The target is a DUF1330 domain-containing protein from Pseudomonadota. The site on it is a mostly helical surface with neighboring strands, where charged side chains surround a patch of phenylalanines.

Target sequence: MSDKVYVIANFEISNSEEFRNYEKGFFGILKKHGGEFITFDDTPEKIEGEELKGRVAMWTFNSKNEFDSWYNDEEYQKLSKDHRHPNSVMHNLSVIKSLG

The binder is an antibody Fv, with VH and VL each numbered sequentially. It starts as: VH: EVQLEESGPELVRPGTSVKISCKASGYTFKSDAVGWVKQRPGHGFEWIGDIYPDSGRTTNNEKFRGKAILTADTSSSTAYMQLSSLTSEDSAVYFCARFDFLELDDDYWGQGTSVTVSS VL: DIVLTQAAFSNPVTLGASASISCRSSKSLVLSDGFHLLYWYLQKPGQSPQLLIYQASDRDSGAPDRFSGSGSGTDFTLRISRVEAEDVGVYYCAQMTYVPYTFGGGTKLEIK

Predicted complex (target, then binder):
Amino acid sequence: MSDKVYVIANFEISNSEEFRNYEKGFFGILKKHGGEFITFDDTPEKIEGEELKGRVAMWTFNSKNEFDSWYNDEEYQKLSKDHRHPNSVMHNLSVIKSLG
Amino acid sequence: EVQLEESGPELVRPGTSVKISCKASGYTFKSDAVGWVKQRPGHGFEWIGDIYPDSGRTTNNEKFRGKAILTADTSSSTAYMQLSSLTSEDSAVYFCARFDFLELDDDYWGQGTSVTVSS
Amino acid sequence: DIVLTQAAFSNPVTLGASASISCRSSKSLVLSDGFHLLYWYLQKPGQSPQLLIYQASDRDSGAPDRFSGSGSGTDFTLRISRVEAEDVGVYYCAQMTYVPYTFGGGTKLEIK
Repeated sequence: MSDKVYVIANFEISNSEEFRNYEKGFFGILKKHGGEFITFDDTPEKIEGEELKGRVAMWTFNSKNEFDSWYNDEEYQKLSKDHRHPNSVMHNLSVIKSLG
Repeated sequence: EVQLEESGPELVRPGTSVKISCKASGYTFKSDAVGWVKQRPGHGFEWIGDIYPDSGRTTNNEKFRGKAILTADTSSSTAYMQLSSLTSEDSAVYFCARFDFLELDDDYWGQGTSVTVSS
Repeated sequence: DIVLTQAAFSNPVTLGASASISCRSSKSLVLSDGFHLLYWYLQKPGQSPQLLIYQASDRDSGAPDRFSGSGSGTDFTLRISRVEAEDVGVYYCAQMTYVPYTFGGGTKLEIK
């Protein structure tokens, strides 16, 4: 059985010009670890519950191990520290297991 | 100058295997993906898969599962693709290419390797 | 799989005129605000493909400045200003947003 995982992020972008430097590097490092981008939405529609603030983005990995290799990649951590952290507010970054 | 040099043309019998090499020079072989692409006469291109030489990690087109195996040898700066159980459908030109997904530009392609599977 | 649809032939053009080549994707290729992994390649007769445009609209440093790309989502266009004889060949769009990566069927540029 595949242990595919989904990643969900909800975050607000405070400096679009600088955040774009994070975006430029994000997809290449994602591909390096076998990740696949699914979607993003800048204006999610609230139906019930607490409002999501800002962008929601989703991507997948074929396993938790590949997620871990991506997240612990030194190039990714530097990209995130230099360009994501100073230019956004992360409200939620979560890994969700597939039902199989 | 970046160069990808593929091995020479192959004329092979059905049911056999062939291994195509792609020797890289002019850049650091380890960190960029080496992709493999099939072009049949009268057809467009089909992506076969990529390999990152430093990790050995591959991303593969499911259509080529069991058909193509990608490897790399960083000590010789060479990527390989082995095609197995050859049929006439495998007759094509096969390109290796360096894809730079971090910079998104500056692709480099080998000259192509012609494989002809005679029946 | 994402299908990229191209016409097999461009409208014939005279040397020095402009040409346009279209590519339509069966699914939106938008990754984030302004980012598409949509590429344009030229394969001249007897040669390997040559990258012209990456990210839908950015010209590769090796491509002449008369090539430009535009479009978003599902519809993309390659434009060639001042067509030259050396531009003859088959133009392919390719997407690397979704696995498996896919290519359009190619559009042959015709000079009348």

All structures and outcomes here come from computed models of the complex, and none is measured. Each mutant is built on and compared with the template, meaning the best design so far.

The first mutant, VL Y101N, ranks worse than the starting design. The tyrosine, in CDR-L3, hydrogen-bonds to target K31. Asparagine is polar too but may be too short to reach the lysine, though the modelled complex is too uncertain to confirm this.

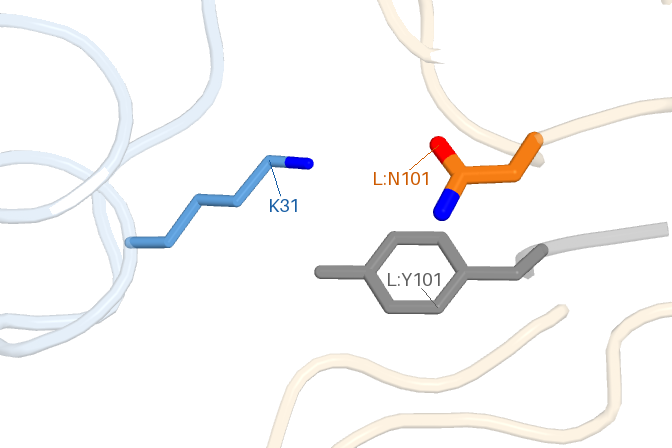
VL Y101N beside target K31, with the old side chain gray, the new one orange and target residues blue. These views use one predicted model apiece and draw its polar contacts as dashes; only those that persist from model to model count as bonds in the text.

VH Y52R, in CDR-H2, scores below the template. The original ring lies against target K32, while the mutant has no reliable placement. Putting a positive arginine beside a positive lysine is a plausible cause.

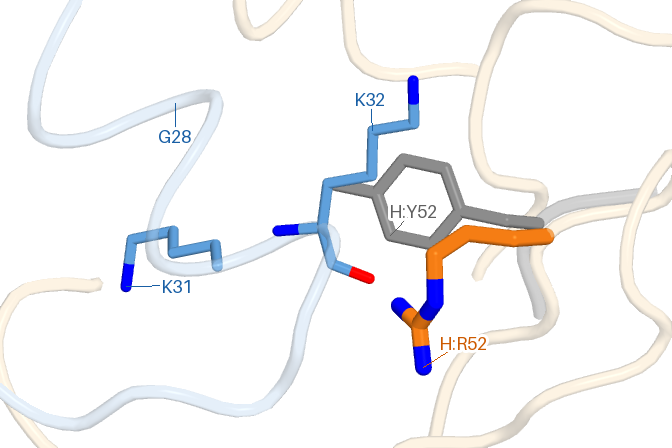
VH Y52R, overlaid on the template's pose, with target G28, K31 and K32.

With VL Y101M, predicted affinity falls. Methionine is longer than asparagine but has no hydroxyl to offer target K31, and the binding mode is again unresolved. Both replacements suggest that tyrosine's combination of ring, reach and polar tip matters here.

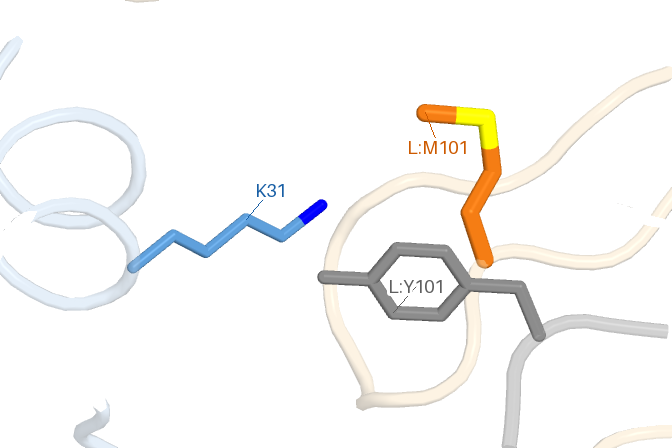
VL Y101M next to target K31.

VL F35N comes out behind in the prediction. This CDR-L1 phenylalanine rests against target R20, K24 and F27, where an aromatic ring and the greasy stems of the charged residues provide a nonpolar surface. A small amide probably covers it poorly, although no dependable pose emerges.

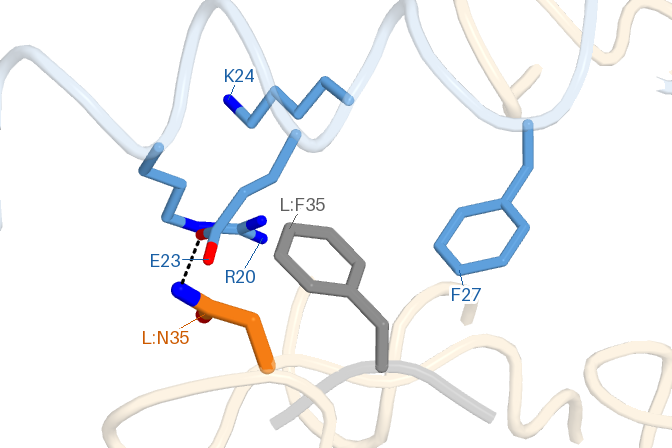
VL F35N among target R20, E23, K24 and F27.

The double mutant VH R57Y with VH F101V ranks worse. In the template, VH R57 hydrogen-bonds to the backbone of target K32, leans on target H33 and forms a salt bridge with target E66, while VH F101 contacts target K31. The mutant cannot be placed with confidence, and the effects of its substitutions cannot be separated.

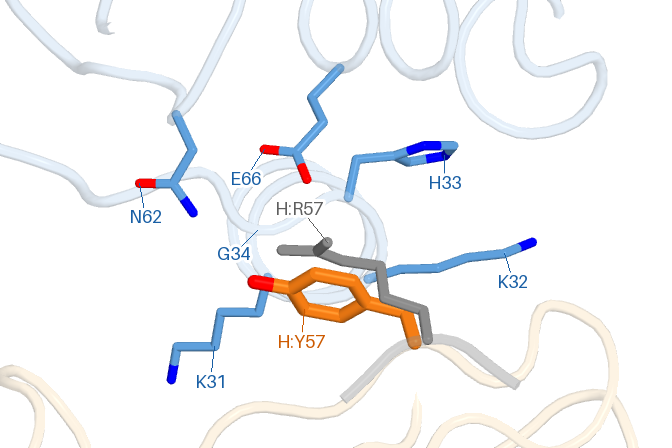
VH R57Y near target K32, H33 and E66.

VL M96D scores above the starting design and becomes the template. The methionine makes a backbone hydrogen bond to target K31. Aspartate keeps that bond and adds a salt bridge to the same lysine, which likely explains the gain. Nearby, VL L37, Y98 and Y101 settle against target F27, F37 and K31, respectively.

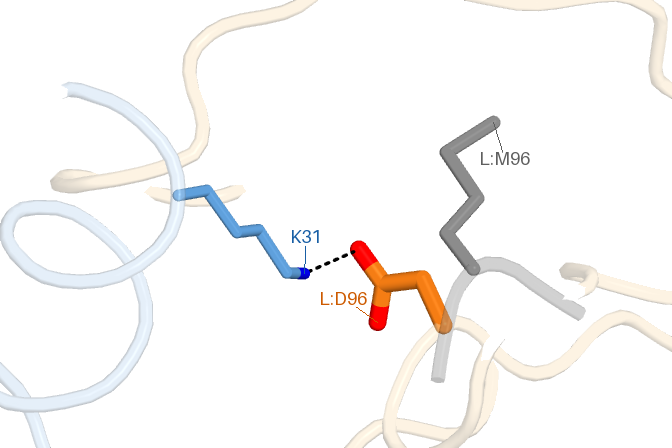
VL M96D with target K31.

Changing the same position again, VL D96Y, leaves the ranking about level, so aspartate stays. The backbone bond to target K31 survives, but the salt bridge goes, as does VL Y98's contact with target F37. Meanwhile VL V30 gains contact with target F40, and VL Y101 trades packing for a hydrogen bond to target K31. These shifts may offset the lost charge.

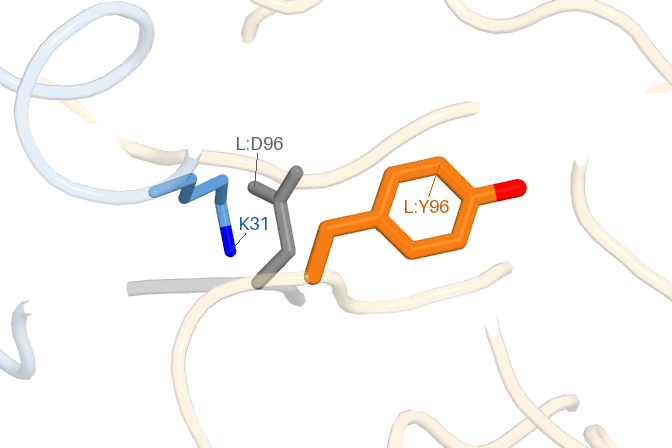
VL D96Y with target K31.

Predicted affinity rises with VH F101Y, which is carried forward. Both the old and new CDR-H3 rings lie against target K31, so the contacts do not explain the improvement. A hydroxyl may simply suit these polar surroundings.

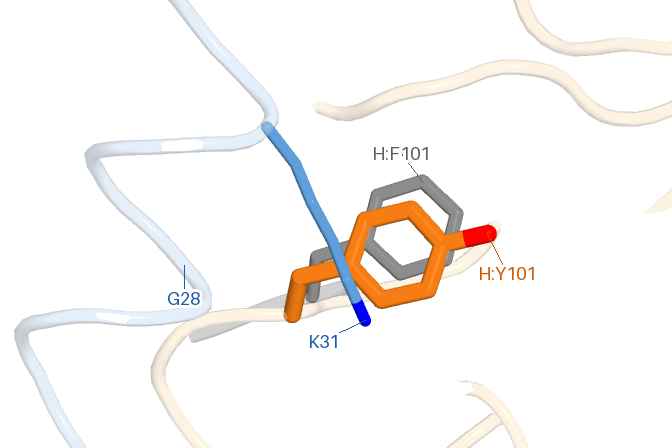
VH F101Y alongside target G28 and K31.

Pairing VH E103S with VL L37V gives a mutant that scores far below the template. Beforehand, VH E103 only grazes target K24, whereas VL L37 sits against target F27. Afterward there is no trustworthy pose, and this pair alone cannot show which substitution is responsible.

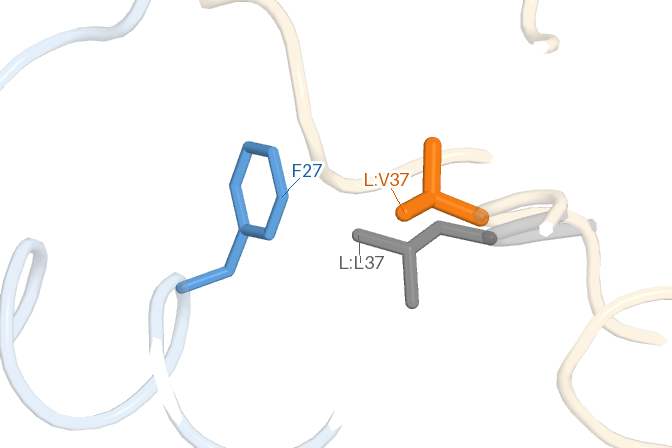
VL L37V, one half of the pair, with target F27.

VH Y52Q ranks worse. Tyrosine touches both target K31 and K32, but glutamine reaches only K32. VL F35 also loses target F27, despite new contacts from VH Y101 to target G28 and VL Q55 to target K24. Since arginine fell short here too, a flat ring seems better suited to these lysines than a flexible polar chain.

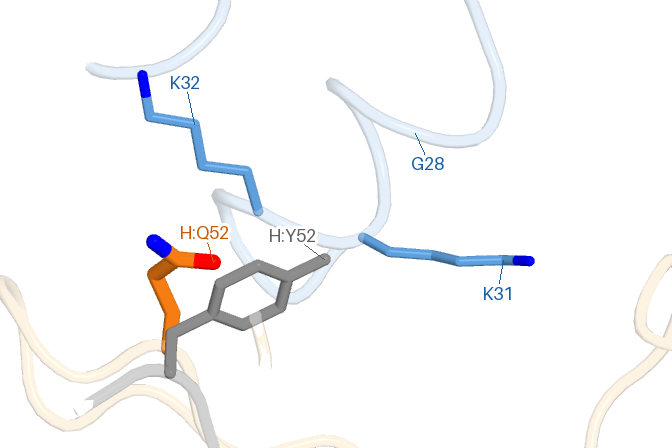
VH Y52Q facing target G28, K31 and K32.

VH E103W comes out behind in the prediction. The glutamate's faint contact with target K24 gives way to equally faint ones with target N21, L79 and H83. VH Y101 picks up target G28, while VL Y98 loses target F37. Tryptophan apparently finds no snug pocket to repay the loss of a negative charge near the lysine.

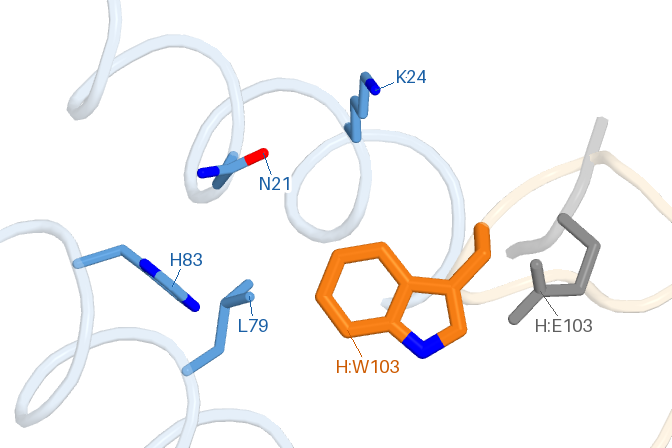
VH E103W with target N21, K24, L79 and H83.

On its own, VL L37V makes predicted affinity fall sharply. Leucine reaches target F27, but valine, one carbon shorter, keeps no consistent contact with the target, and VL V99 loses target E36 as well. Reach appears to matter as well as hydrophobicity. This substitution could account for the earlier pair's drop, leaving the effect of VH E103S unknown.

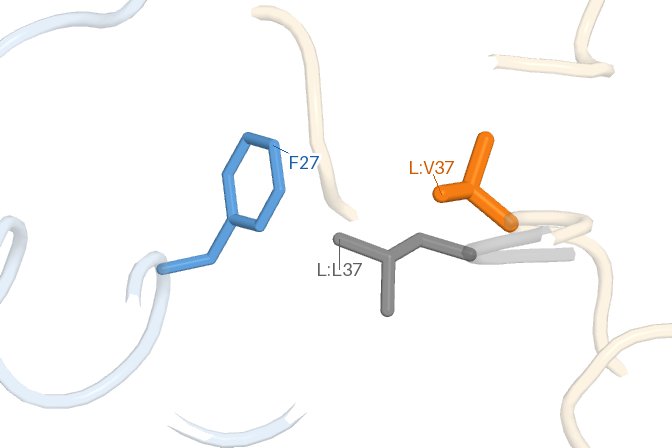
VL L37V alone, with target F27.

VL D33P ranks far better and joins the template. By this stage the aspartate only brushes target R20, whereas proline makes a backbone hydrogen bond to it and rests on target F40. Contacts shift in CDR-H2 too: VH D54 gains a salt bridge with target K32, and VH R57 and T59 hydrogen-bond to the target backbone at H33 and K31, respectively. VH Y52 and Y101 come off target K31, and VL Y98 off target F37. Proline may stiffen CDR-L1 in a shape that seats the whole Fv better.

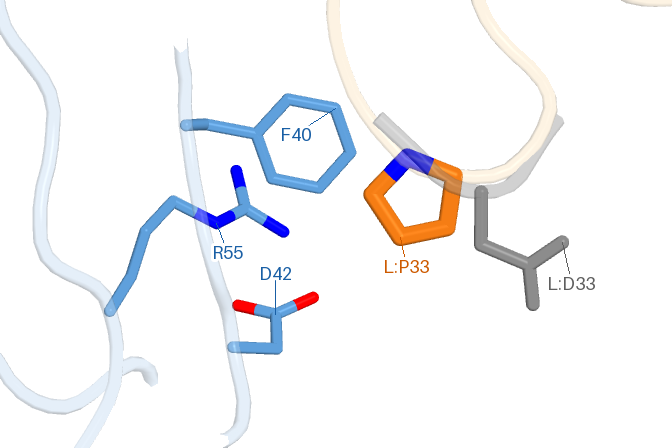
VL D33P, with the old binder overlaid on the new pose, near target F40, D42 and R55.

VL V30I scores about the same as the template and is not kept. Valine and isoleucine both contact target F40, and the extra carbon finds no new partner.

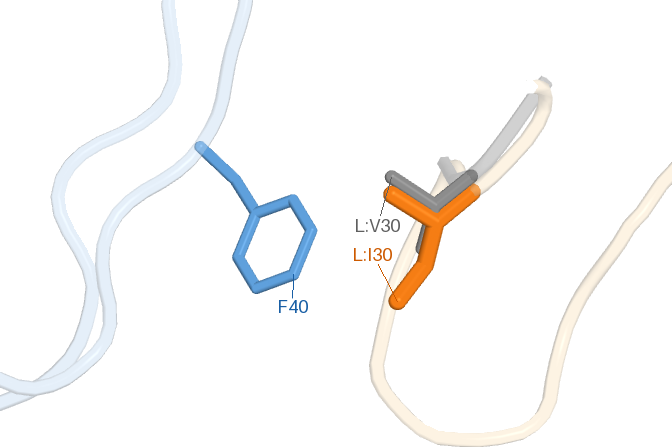
VL V30I against target F40.

Together, VL V30L and VL S32A come out ahead in the prediction, and both are kept. Leucine maintains the contact with target F40. Alanine gives up serine's hydrogen bond to target E23 and just skims target E23, F40 and R55, while VL P33 gains contact with target R55. The less polar loop may fit this surface better, but neither substitution can be credited alone.

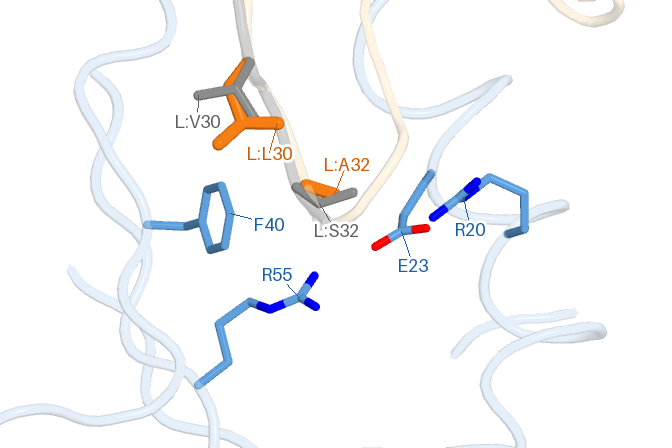
VL V30L and VL S32A with target R20, E23, F40 and R55.

The best design overall carries VH F101Y and VL V30L, S32A, D33P and M96D. It ranks far better than the start, and its interface is predicted with confidence.

Final sequence: VH: EVQLEESGPELVRPGTSVKISCKASGYTFKSDAVGWVKQRPGHGFEWIGDIYPDSGRTTNNEKFRGKAILTADTSSSTAYMQLSSLTSEDSAVYFCARFDYLELDDDYWGQGTSVTVSS VL: DIVLTQAAFSNPVTLGASASISCRSSKSLLLAPGFHLLYWYLQKPGQSPQLLIYQASDRDSGAPDRFSGSGSGTDFTLRISRVEAEDVGVYYCAQDTYVPYTFGGGTKLEIK

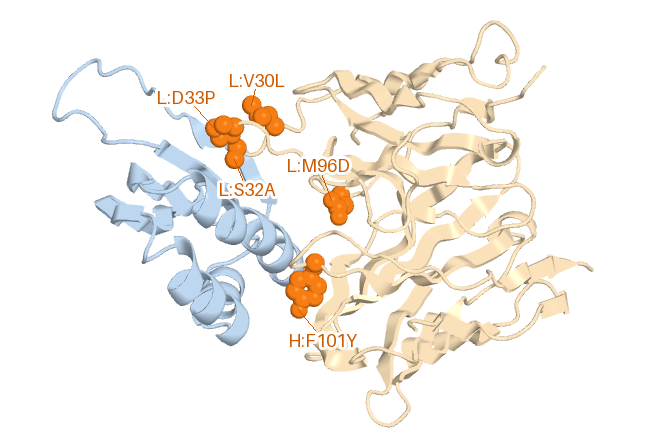
The whole final complex, with the target pale blue, the binder pale orange and side chains that differ from the start as orange spheres.

The predictions favor a binder that covers the target's phenylalanines with nonpolar side chains. VL L30 and P33 meet target F40, VL L31 meets target F27 and F37, and VL F35 spans target F27 and its charged neighbors. Proline at VL 33 brings the largest predicted gain, and VL 37 appears to need leucine's length.

Around the target's lysines, the models favor acids and tyrosines. VL D96, VH D54 and VH E103 pair with target K31, K32 and K24, respectively, although tyrosine does about as well at VL 96. VL Y101 lies against target K31 and VH Y52 against target K32, while VH Y101 hydrogen-bonds to target K32 and E75 in the final model.

The changes to avoid, by these predictions, are shortening VL L37, replacing the rings at VH 52, VL 35 or VL 101 with nonaromatic side chains, putting tryptophan at VH 103, and combining VH R57Y with VH F101V.